A glutamine stood among the largely hydrophobic strand residues of this site on holo-[acyl-carrier-protein] synthase, offering a hydrogen-bonding partner on an otherwise greasy surface. The enzyme came from unclassified Actinomycetes, and the sequence used may be one domain of it. The binder was a 79-residue helical miniprotein. Every structure and outcome described here came from computational prediction, and none was measured.

Target sequence: MTVPPDLPALDLTVGSIRGVGIDLVQISRLDAALARQPSLQQRLFTAQEYESAHSLTAGQVEPVAQLAMFFAAKESVMKALGRGIDSMEFTEIEIGRATDTSWGLTLGGRAALLAGQVGVNTWHLSMTCTPAMAQALVLGLAV

Starting binder: MEDKEELIEDIRELYDKLIKTLVELLGDREVSVESFMKLITEFMKSVIKDVPDFDEDELEKFVDELWEQAKEVIREAKS

Folding the sequences together gives this model.
């Protein structure tokens, strides 16, 4: 596998960007994991997120694709904070509607503490999918 | 194979959407070349981690294409 040459030291503290996270999730893999281990749903998603995926996607996005986008968003937050999956609970990161047309995220518990340590007070969240893949982009901002 | 080609096309579509989003978000902000490089690197790490069926030779070509696109985005953002 080839990747670009060594990157110079990134200075994400210049301006307002404190962290960045990007994640891709294969929708079928999440679907299979949830089917194989039903308790995983409650580990990964709040009840509000699960209900949102099933009611707010009427006819445009399948519920499992919406859940995959939520999961990608949560992994993107962890990446933006420079942490692995053991550093916070997935349910401490909650994706919800900020407006009728936009998504936002709310942090609690250890996730909120870590965001404070990084200096993040505002988040940008973008989620999208194809039939096979979900993608999330997260920017942690100091404004 | 046919499944691999569909997956590559989905990943290209996602990359195109990522680039459009970044142009919108960063069009009125100062963004360094280093910041874009980190974003592209994280995208590629996610492809490798979350899409294990991606062929190594196809990944190399894809990385080259993404890198060329990243340079174009940076050039447009500075103009």
């Amino acid at each position: 596998m080839t990747v670009p040459p060594d990157l110079p030291a990134l200075d994400l503290t210049v301006g307002s960007i404190r962290g960045v996270g990007i994640d891709l999730v294969q929708i079928s893999r999440l679907d299979a994991a949830l089917a194989r281990q039903p308790s995983l749903q409650q580990r990964l998603f709040t009840a509000q997120e699960y209900e949102s995926a099933h009611s707010l996607t009427a006819g445009q996005v399948e519920p499992v694709a919406q859940l995959a986008m939520f999961f990608a968003a949560k992994e993107s937050v962890m990446k933006a904070l420079g942490r692995g999956i053991d550093s916070m609970e997935f349910t401490e990161i909650e994706i919800g509607r900020a407006t009728d047309t936009s998504w936002g995220l709310t942090l609690g518990g250890r996730a909120a503490l870590l965001a404070g340590q990084v200096g993040v007070n505002t988040w940008h969240l973008s989620m999208t999918c194809t039939p096979a893949m979900a993608q999330a982009l997260v920017l942690g901002l100091a404004v | 194979m046919e499944d691999k080609e569909e997956l590559i096309e989905d990943i290209r579509e996602l990359y195109d959407k990522l680039i459009k989003t970044l142009v919108e978000l960063l069009g009125d902000r100062e963004v360094s070349v280093e910041s874009f490089m980190k974003l592209i690197t994280e995208f590629m790490k996610s492809v490798i981690k979350d899409v294990p069926d991606f062929d190594e030779d196809e990944l190399e070509k894809f990385v080259d294409e993404l890198w060329e696109q990243a340079k174009e985005v940076i050039r447009e953002a500075k103009s």

In the starting model, the binder's first helix ran along target residues from His124 to Leu137, with its Leu14 backbone hydrogen bonded to the glutamine, Gln135. Its second helix covered target Val20, Ile22, Asp23 and Leu24. All mutations were made in the binder, and each variant was compared with the reference, meaning the best design up to that point.

Leu7Thr + Asp10Phe + Lys49Asn underperformed the starting design in silico by a wide margin. Leu7 had rested on target Met133, Asp10 had hydrogen bonded to target Thr130 and the Ala132 backbone, and Lys49 had formed salt bridges with target Asp23 and Glu75. The variant could not be placed reliably. Threonine offered less hydrophobic surface, phenylalanine no side-chain hydrogen bonding and asparagine no charge, so any of them could have contributed.

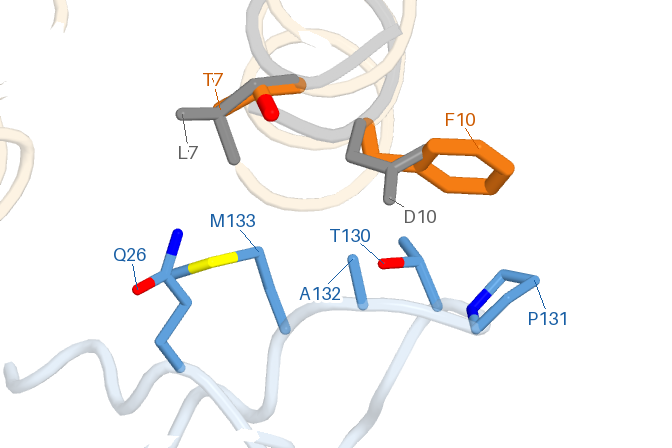
Asp10Phe and Leu7Thr, laid onto the earlier pose near target Thr130, Ala132 and Met133, with old side chains gray, new ones orange and target residues blue. The close-ups each come from a single predicted structure, whose polar contacts are dashed; only those that persist from model to model count as bonds in the text.

Leu25Phe was predicted to be damaging. Leucine had lain against target His124, and with phenylalanine the model found no dependable binding position. A rigid aromatic ring may have fitted this end of the interface less well than the smaller, branched side chain.

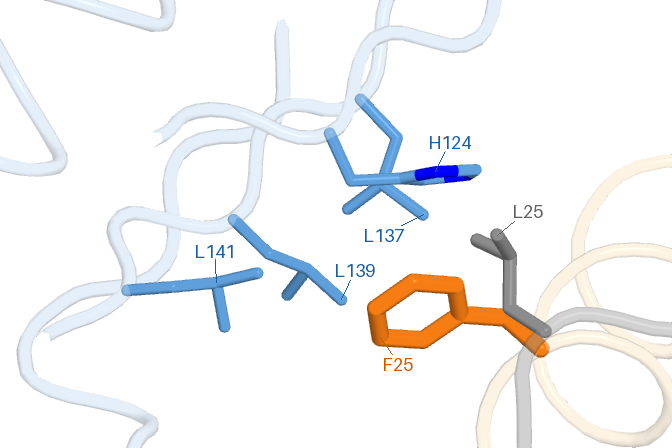
Leu25Phe with target His124, Leu137, Leu139 and Leu141.

Tyr15Phe + Leu22Ala + Val31Leu + Phe43Arg strongly outperformed the starting design in silico and became the reference. Phe43 had covered target Ile22 and Leu24, whereas arginine stayed against Ile22 and hydrogen bonded to the target's Val20 backbone. Position 15 only grazed target Gln135 before and after, position 22 lost a faint touch on target Leu137, and position 31 had no stable contact either way.

The binder also moved, bringing its Ile11 onto target Leu24 and its Phe36 onto target Val20 and Leu139. Binder Leu39 left Ile22, Ser46 left Leu24, and Lys49 gave up its salt bridge to Asp23. The new hydrophobic fit may have outweighed those losses, though no single mutation could be credited.

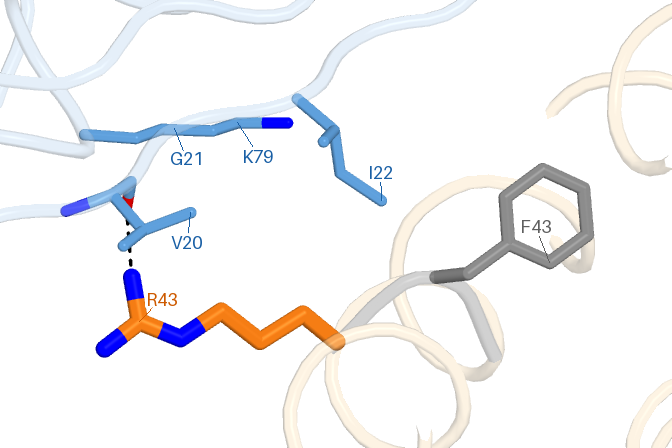
Phe43Arg, with the old binder laid onto the new pose, beside target Val20, Gly21, Ile22 and Lys79.

For Leu18Met + Leu25Met + Ile40Met + Val51Met, the prediction was severe damage. Met18 added target Ile22 and Gln135 to the existing Leu137 contact, Met25 added target Leu139 to His124, and Met40 added target Leu137 to Ile22. Met51 only brushed target Leu24 and Met133, where valine had sat firmly on Met133. The mostly broader contacts did not explain the result, although flexible methionines may have been costlier to hold in place than branched side chains.

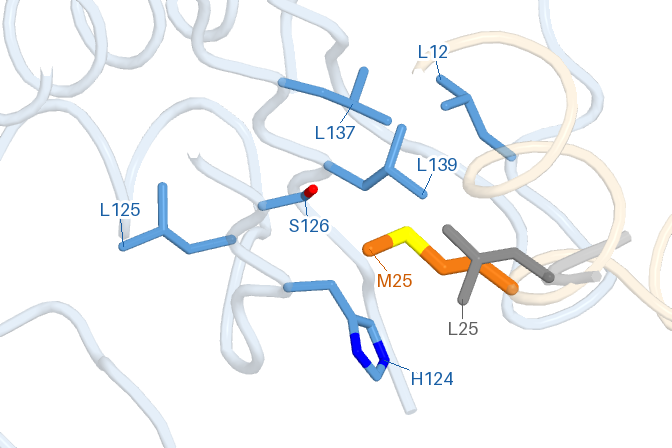
Leu25Met with target Leu12, His124, Ser126, Leu137 and Leu139.

Leu14Ile + Arg29Met + Arg43Gly greatly underperformed in silico. Leu14 had nestled among target Thr128, Cys129, Thr130, Met133 and Gln135, binder Arg29 had leaned on target Leu12, and Arg43 had engaged target Val20 and Ile22. No trustworthy complex emerged. Isoleucine's different branching could have disturbed a central contact, and glycine could have loosened the second helix, but the effects were not separable.

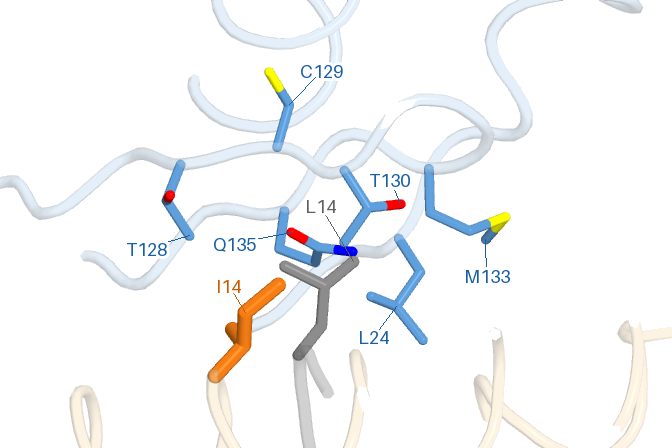
Leu14Ile with target Leu24, Thr128, Cys129, Thr130, Met133 and Gln135.

Met1His + Leu25Ser + Val51Lys was predicted to be highly damaging. Binder Met1 had made no lasting contact, while Leu25 had met target His124 and Val51 target Met133. The variant's placement was uncertain. Exchanging those hydrophobic side chains for a small polar one and a charged one plausibly weakened both ends of the interface.

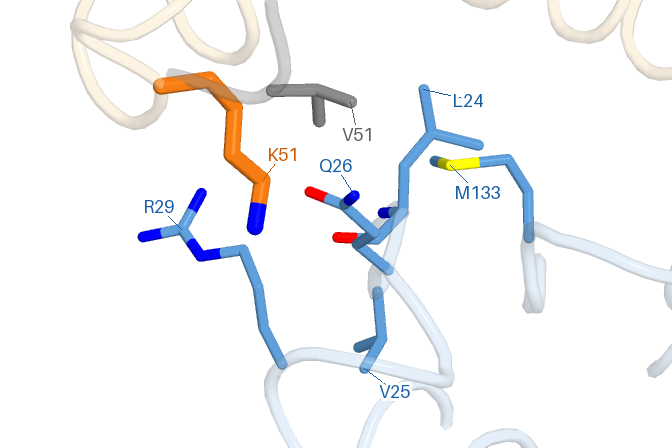
Val51Lys, laid onto the earlier pose, near target Leu24, Gln26, Arg29 and Met133.

Leu18Lys + Met44Lys + Val47Phe fell far short of the reference in silico. Leu18 had contacted target Leu137, Met44 target Ile22 and Leu24, and Val47 target Asp23 and Leu24. The model could not settle on an arrangement for the variant. Burying lysine charges against hydrophobic strands would be costly, and the larger ring at 47 may have added crowding.

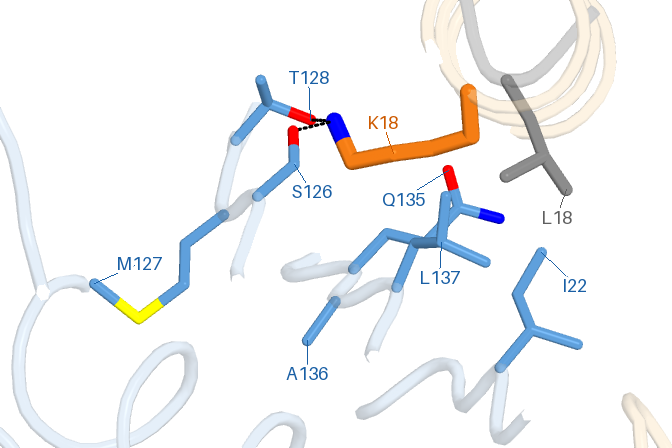
Leu18Lys with target Ile22, Ser126, Thr128, Gln135 and Leu137.

Lys17Arg was predicted to be advantageous and was carried into the reference. Lysine had simply rested against target Thr128. Arginine kept that contact while hydrogen bonding to Thr128 and to the backbone of target Cys129, although binder Leu14 lost touch with Thr128. The broad guanidinium group, with its several donors, probably suited this polar strand edge better than a single amine.

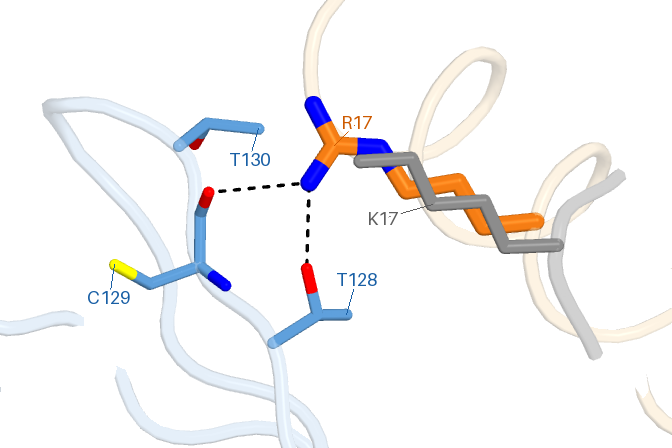
Lys17Arg with target Thr128, Cys129 and Thr130.

Asp10Tyr + Leu18Lys + Leu31Ala + Phe36Leu underperformed heavily in silico. Asp10 had hydrogen bonded to target Thr130, Leu18 had sat on target Leu137, Leu31 had skimmed target Ile17, and Phe36 had spanned target Val20 and Leu139. No reliable binding mode remained. Lysine at 18 again accompanied a large setback, but the loss of aspartate or the smaller residue at 36 could also have been responsible.

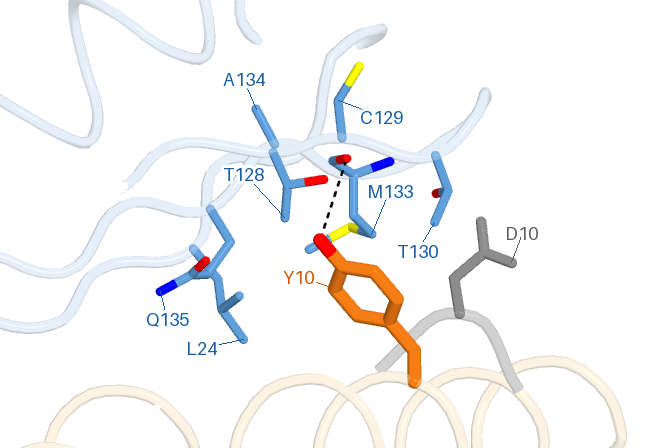
Asp10Tyr with target Leu24, Thr128, Thr130, Met133 and Gln135.

Asp10Thr + Glu30Phe + Arg43Thr was predicted to do substantial damage. Thr10 lay against target Thr130 and Met133 without aspartate's hydrogen bond. Thr43 lost the bond to the target's Val20 backbone and only grazed the region around Ile22, and position 30 stayed clear of the target. As the binder shifted, its Leu25 and Leu39 gained hydrophobic contacts, but its Glu2 stopped bonding to target Gln26 and Ser28. The added packing apparently did not make up for the lost polar contacts.

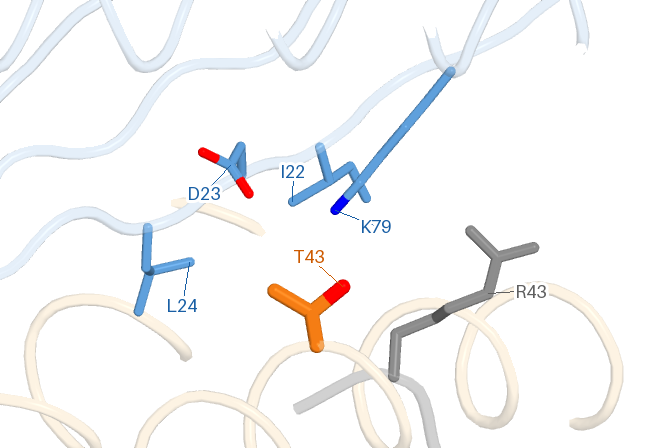
Arg43Thr, with the old binder laid onto the new pose, beside target Ile22, Asp23, Leu24 and Lys79.

On its own, Phe36Val underperformed sharply in silico. Phenylalanine had bridged target Val20 and Leu139, while valine scarcely reached Val20. Binder Leu25 and Leu39 took up contacts with those residues in a shifted pose, but binder Glu2 lost its bond to target Gln26 and Met44 left target Ile22. The large ring seemed to have both filled this patch and held the binder in register.

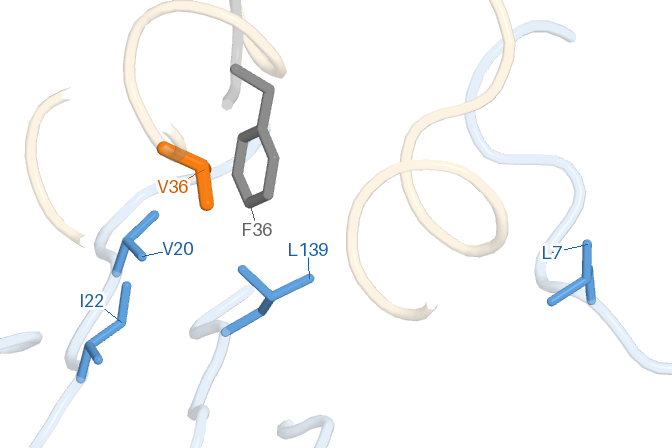
Phe36Val with target Leu7, Val20, Ile22 and Leu139.

Phe15Ile was predicted to be very damaging. Both side chains made only glancing contact with target Gln135, so direct contacts did not account for it. The binder moved, losing the bonds from its Glu2 to target Ser28 and from its Arg43 to the target's Val20 backbone, and Arg43 came close to the like-charged target Lys79. The ring may have supported the packing between the binder's own helices.

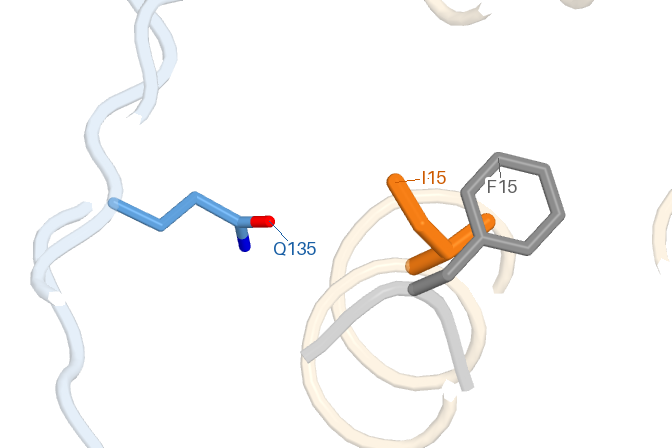
Phe15Ile with target Gln135.

Glu13Lys + Leu26Val + Arg43Trp markedly underperformed in silico. Position 13 brushed target Thr130 with either charge, and position 26 had no persistent contact. Tryptophan traded arginine's backbone bond for one to target Gln135 and covered target Ile22 and Leu24. In the altered pose, binder Phe36 left target Val20 and Glu2 lost its bonds to target Gln26 and Ser28. The bulky ring may have gained local contacts at the expense of the overall fit.

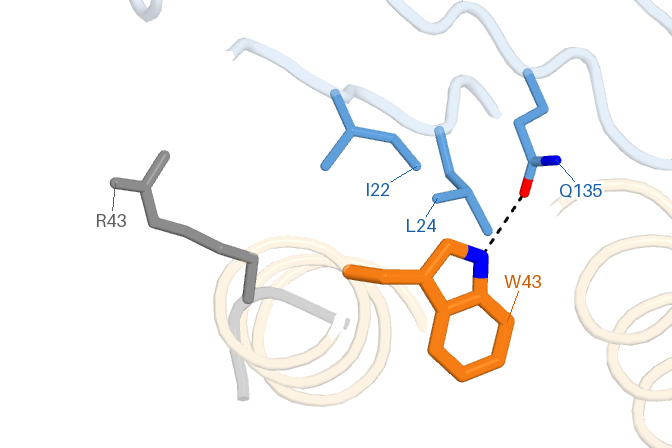
Arg43Trp, with the old binder laid onto the new pose, beside target Ile22, Leu24 and Gln135.

Ser46Asp + Pro52Ile + Asp55Ser outperformed the reference in silico and replaced it. None of these positions touched the target consistently before or after, so the benefit was presumably indirect, perhaps through the second helix and the loop after it. Binder Ile11 gained contact with target Met133. Arg43 lost its bond to the target's Val20 backbone, which suggested that this bond was dispensable.

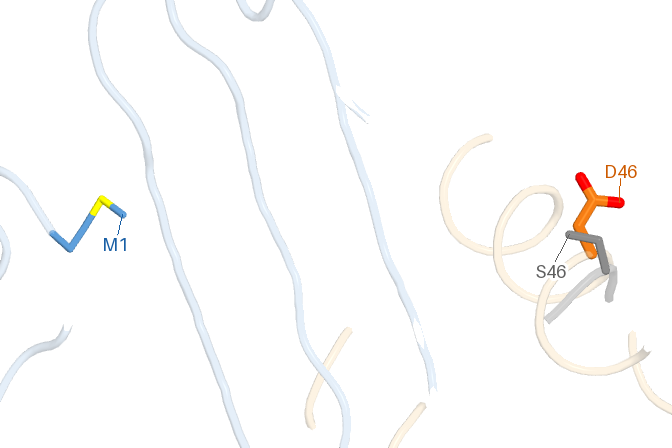
Ser46Asp with target Met1.

Predictions marked Met44Asn as damaging. Methionine had lain on target Leu24, whereas asparagine contacted target Ile22. Binder Ile11 came away from target Met133, and Arg43 regained its backbone bond without rescuing the variant. A short polar amide was probably a poor partner for these hydrophobic residues.

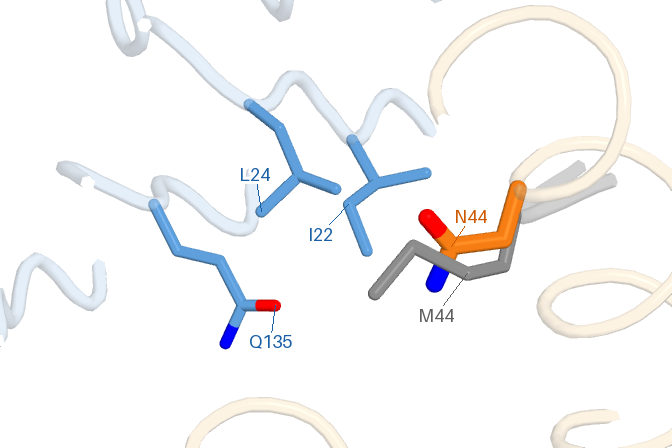
Met44Asn with target Ile22, Leu24 and Gln135.

Thr21Pro underperformed in silico. Threonine had lightly touched target His124, Ser126 and Leu137, and proline kept only the first two. Binder Leu14 and Leu18 gained contacts along that strand, but Glu2 and Leu7 lost their hold around target Gln26. Proline lacks a backbone hydrogen-bond donor and may have bent the first helix, displacing its far end.

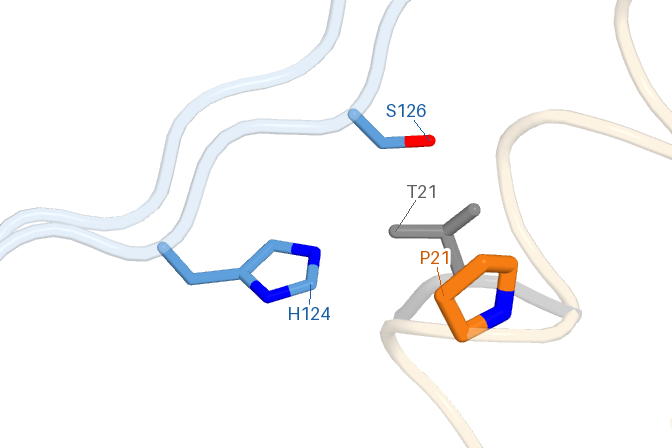
Thr21Pro, with the old binder laid onto the new pose, beside target His124 and Ser126.

The best design overall carried Tyr15Phe + Lys17Arg + Leu22Ala + Val31Leu + Phe43Arg + Ser46Asp + Pro52Ile + Asp55Ser. It far outperformed the starting design in silico, and its interface was predicted with confidence.

Final binder: MEDKEELIEDIRELFDRLIKTAVELLGDRELSVESFMKLITERMKDVIKDVIDFSEDELEKFVDELWEQAKEVIREAKS

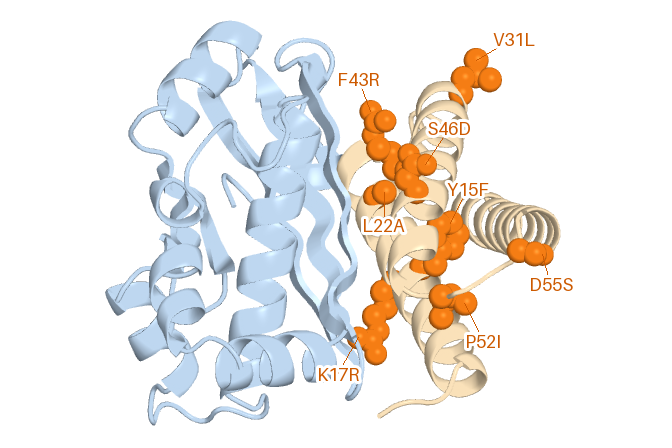
The whole final complex, with the target pale blue, the binder pale orange and side chains that differ from the start as orange spheres.

The predictions favored hydrophobic cover across the target's strands. Binder Phe36 supplied a large ring for Ile17, Val20 and Leu139, and Leu25 met His124. Binder Leu18, Ile40, Met44 and Val47 covered the Ile22, Leu24 and Leu137 patch, while Leu7, Ile11, Leu14 and Val51 gathered around target Met133. Polar groups suited the rim, with binder Arg17 at Thr128 and Cys129, Asp10 at Thr130, Glu2 at Gln26 and Ser28, and Arg29 at Asp11. Target Gln135 was met by the backbone of binder Leu14.

Single mutations gave the firmest guidance. They favored arginine over lysine at 17 and phenylalanine at 15 and 36, and argued against a ring at 25, a short polar residue at 44 and proline at 21. Combined mutations suggested, less certainly, keeping Asp10 and Arg43 and avoiding lysine on the hydrophobic face. Extra contacts brought no predicted benefit in variants that also lost their hold at the rim.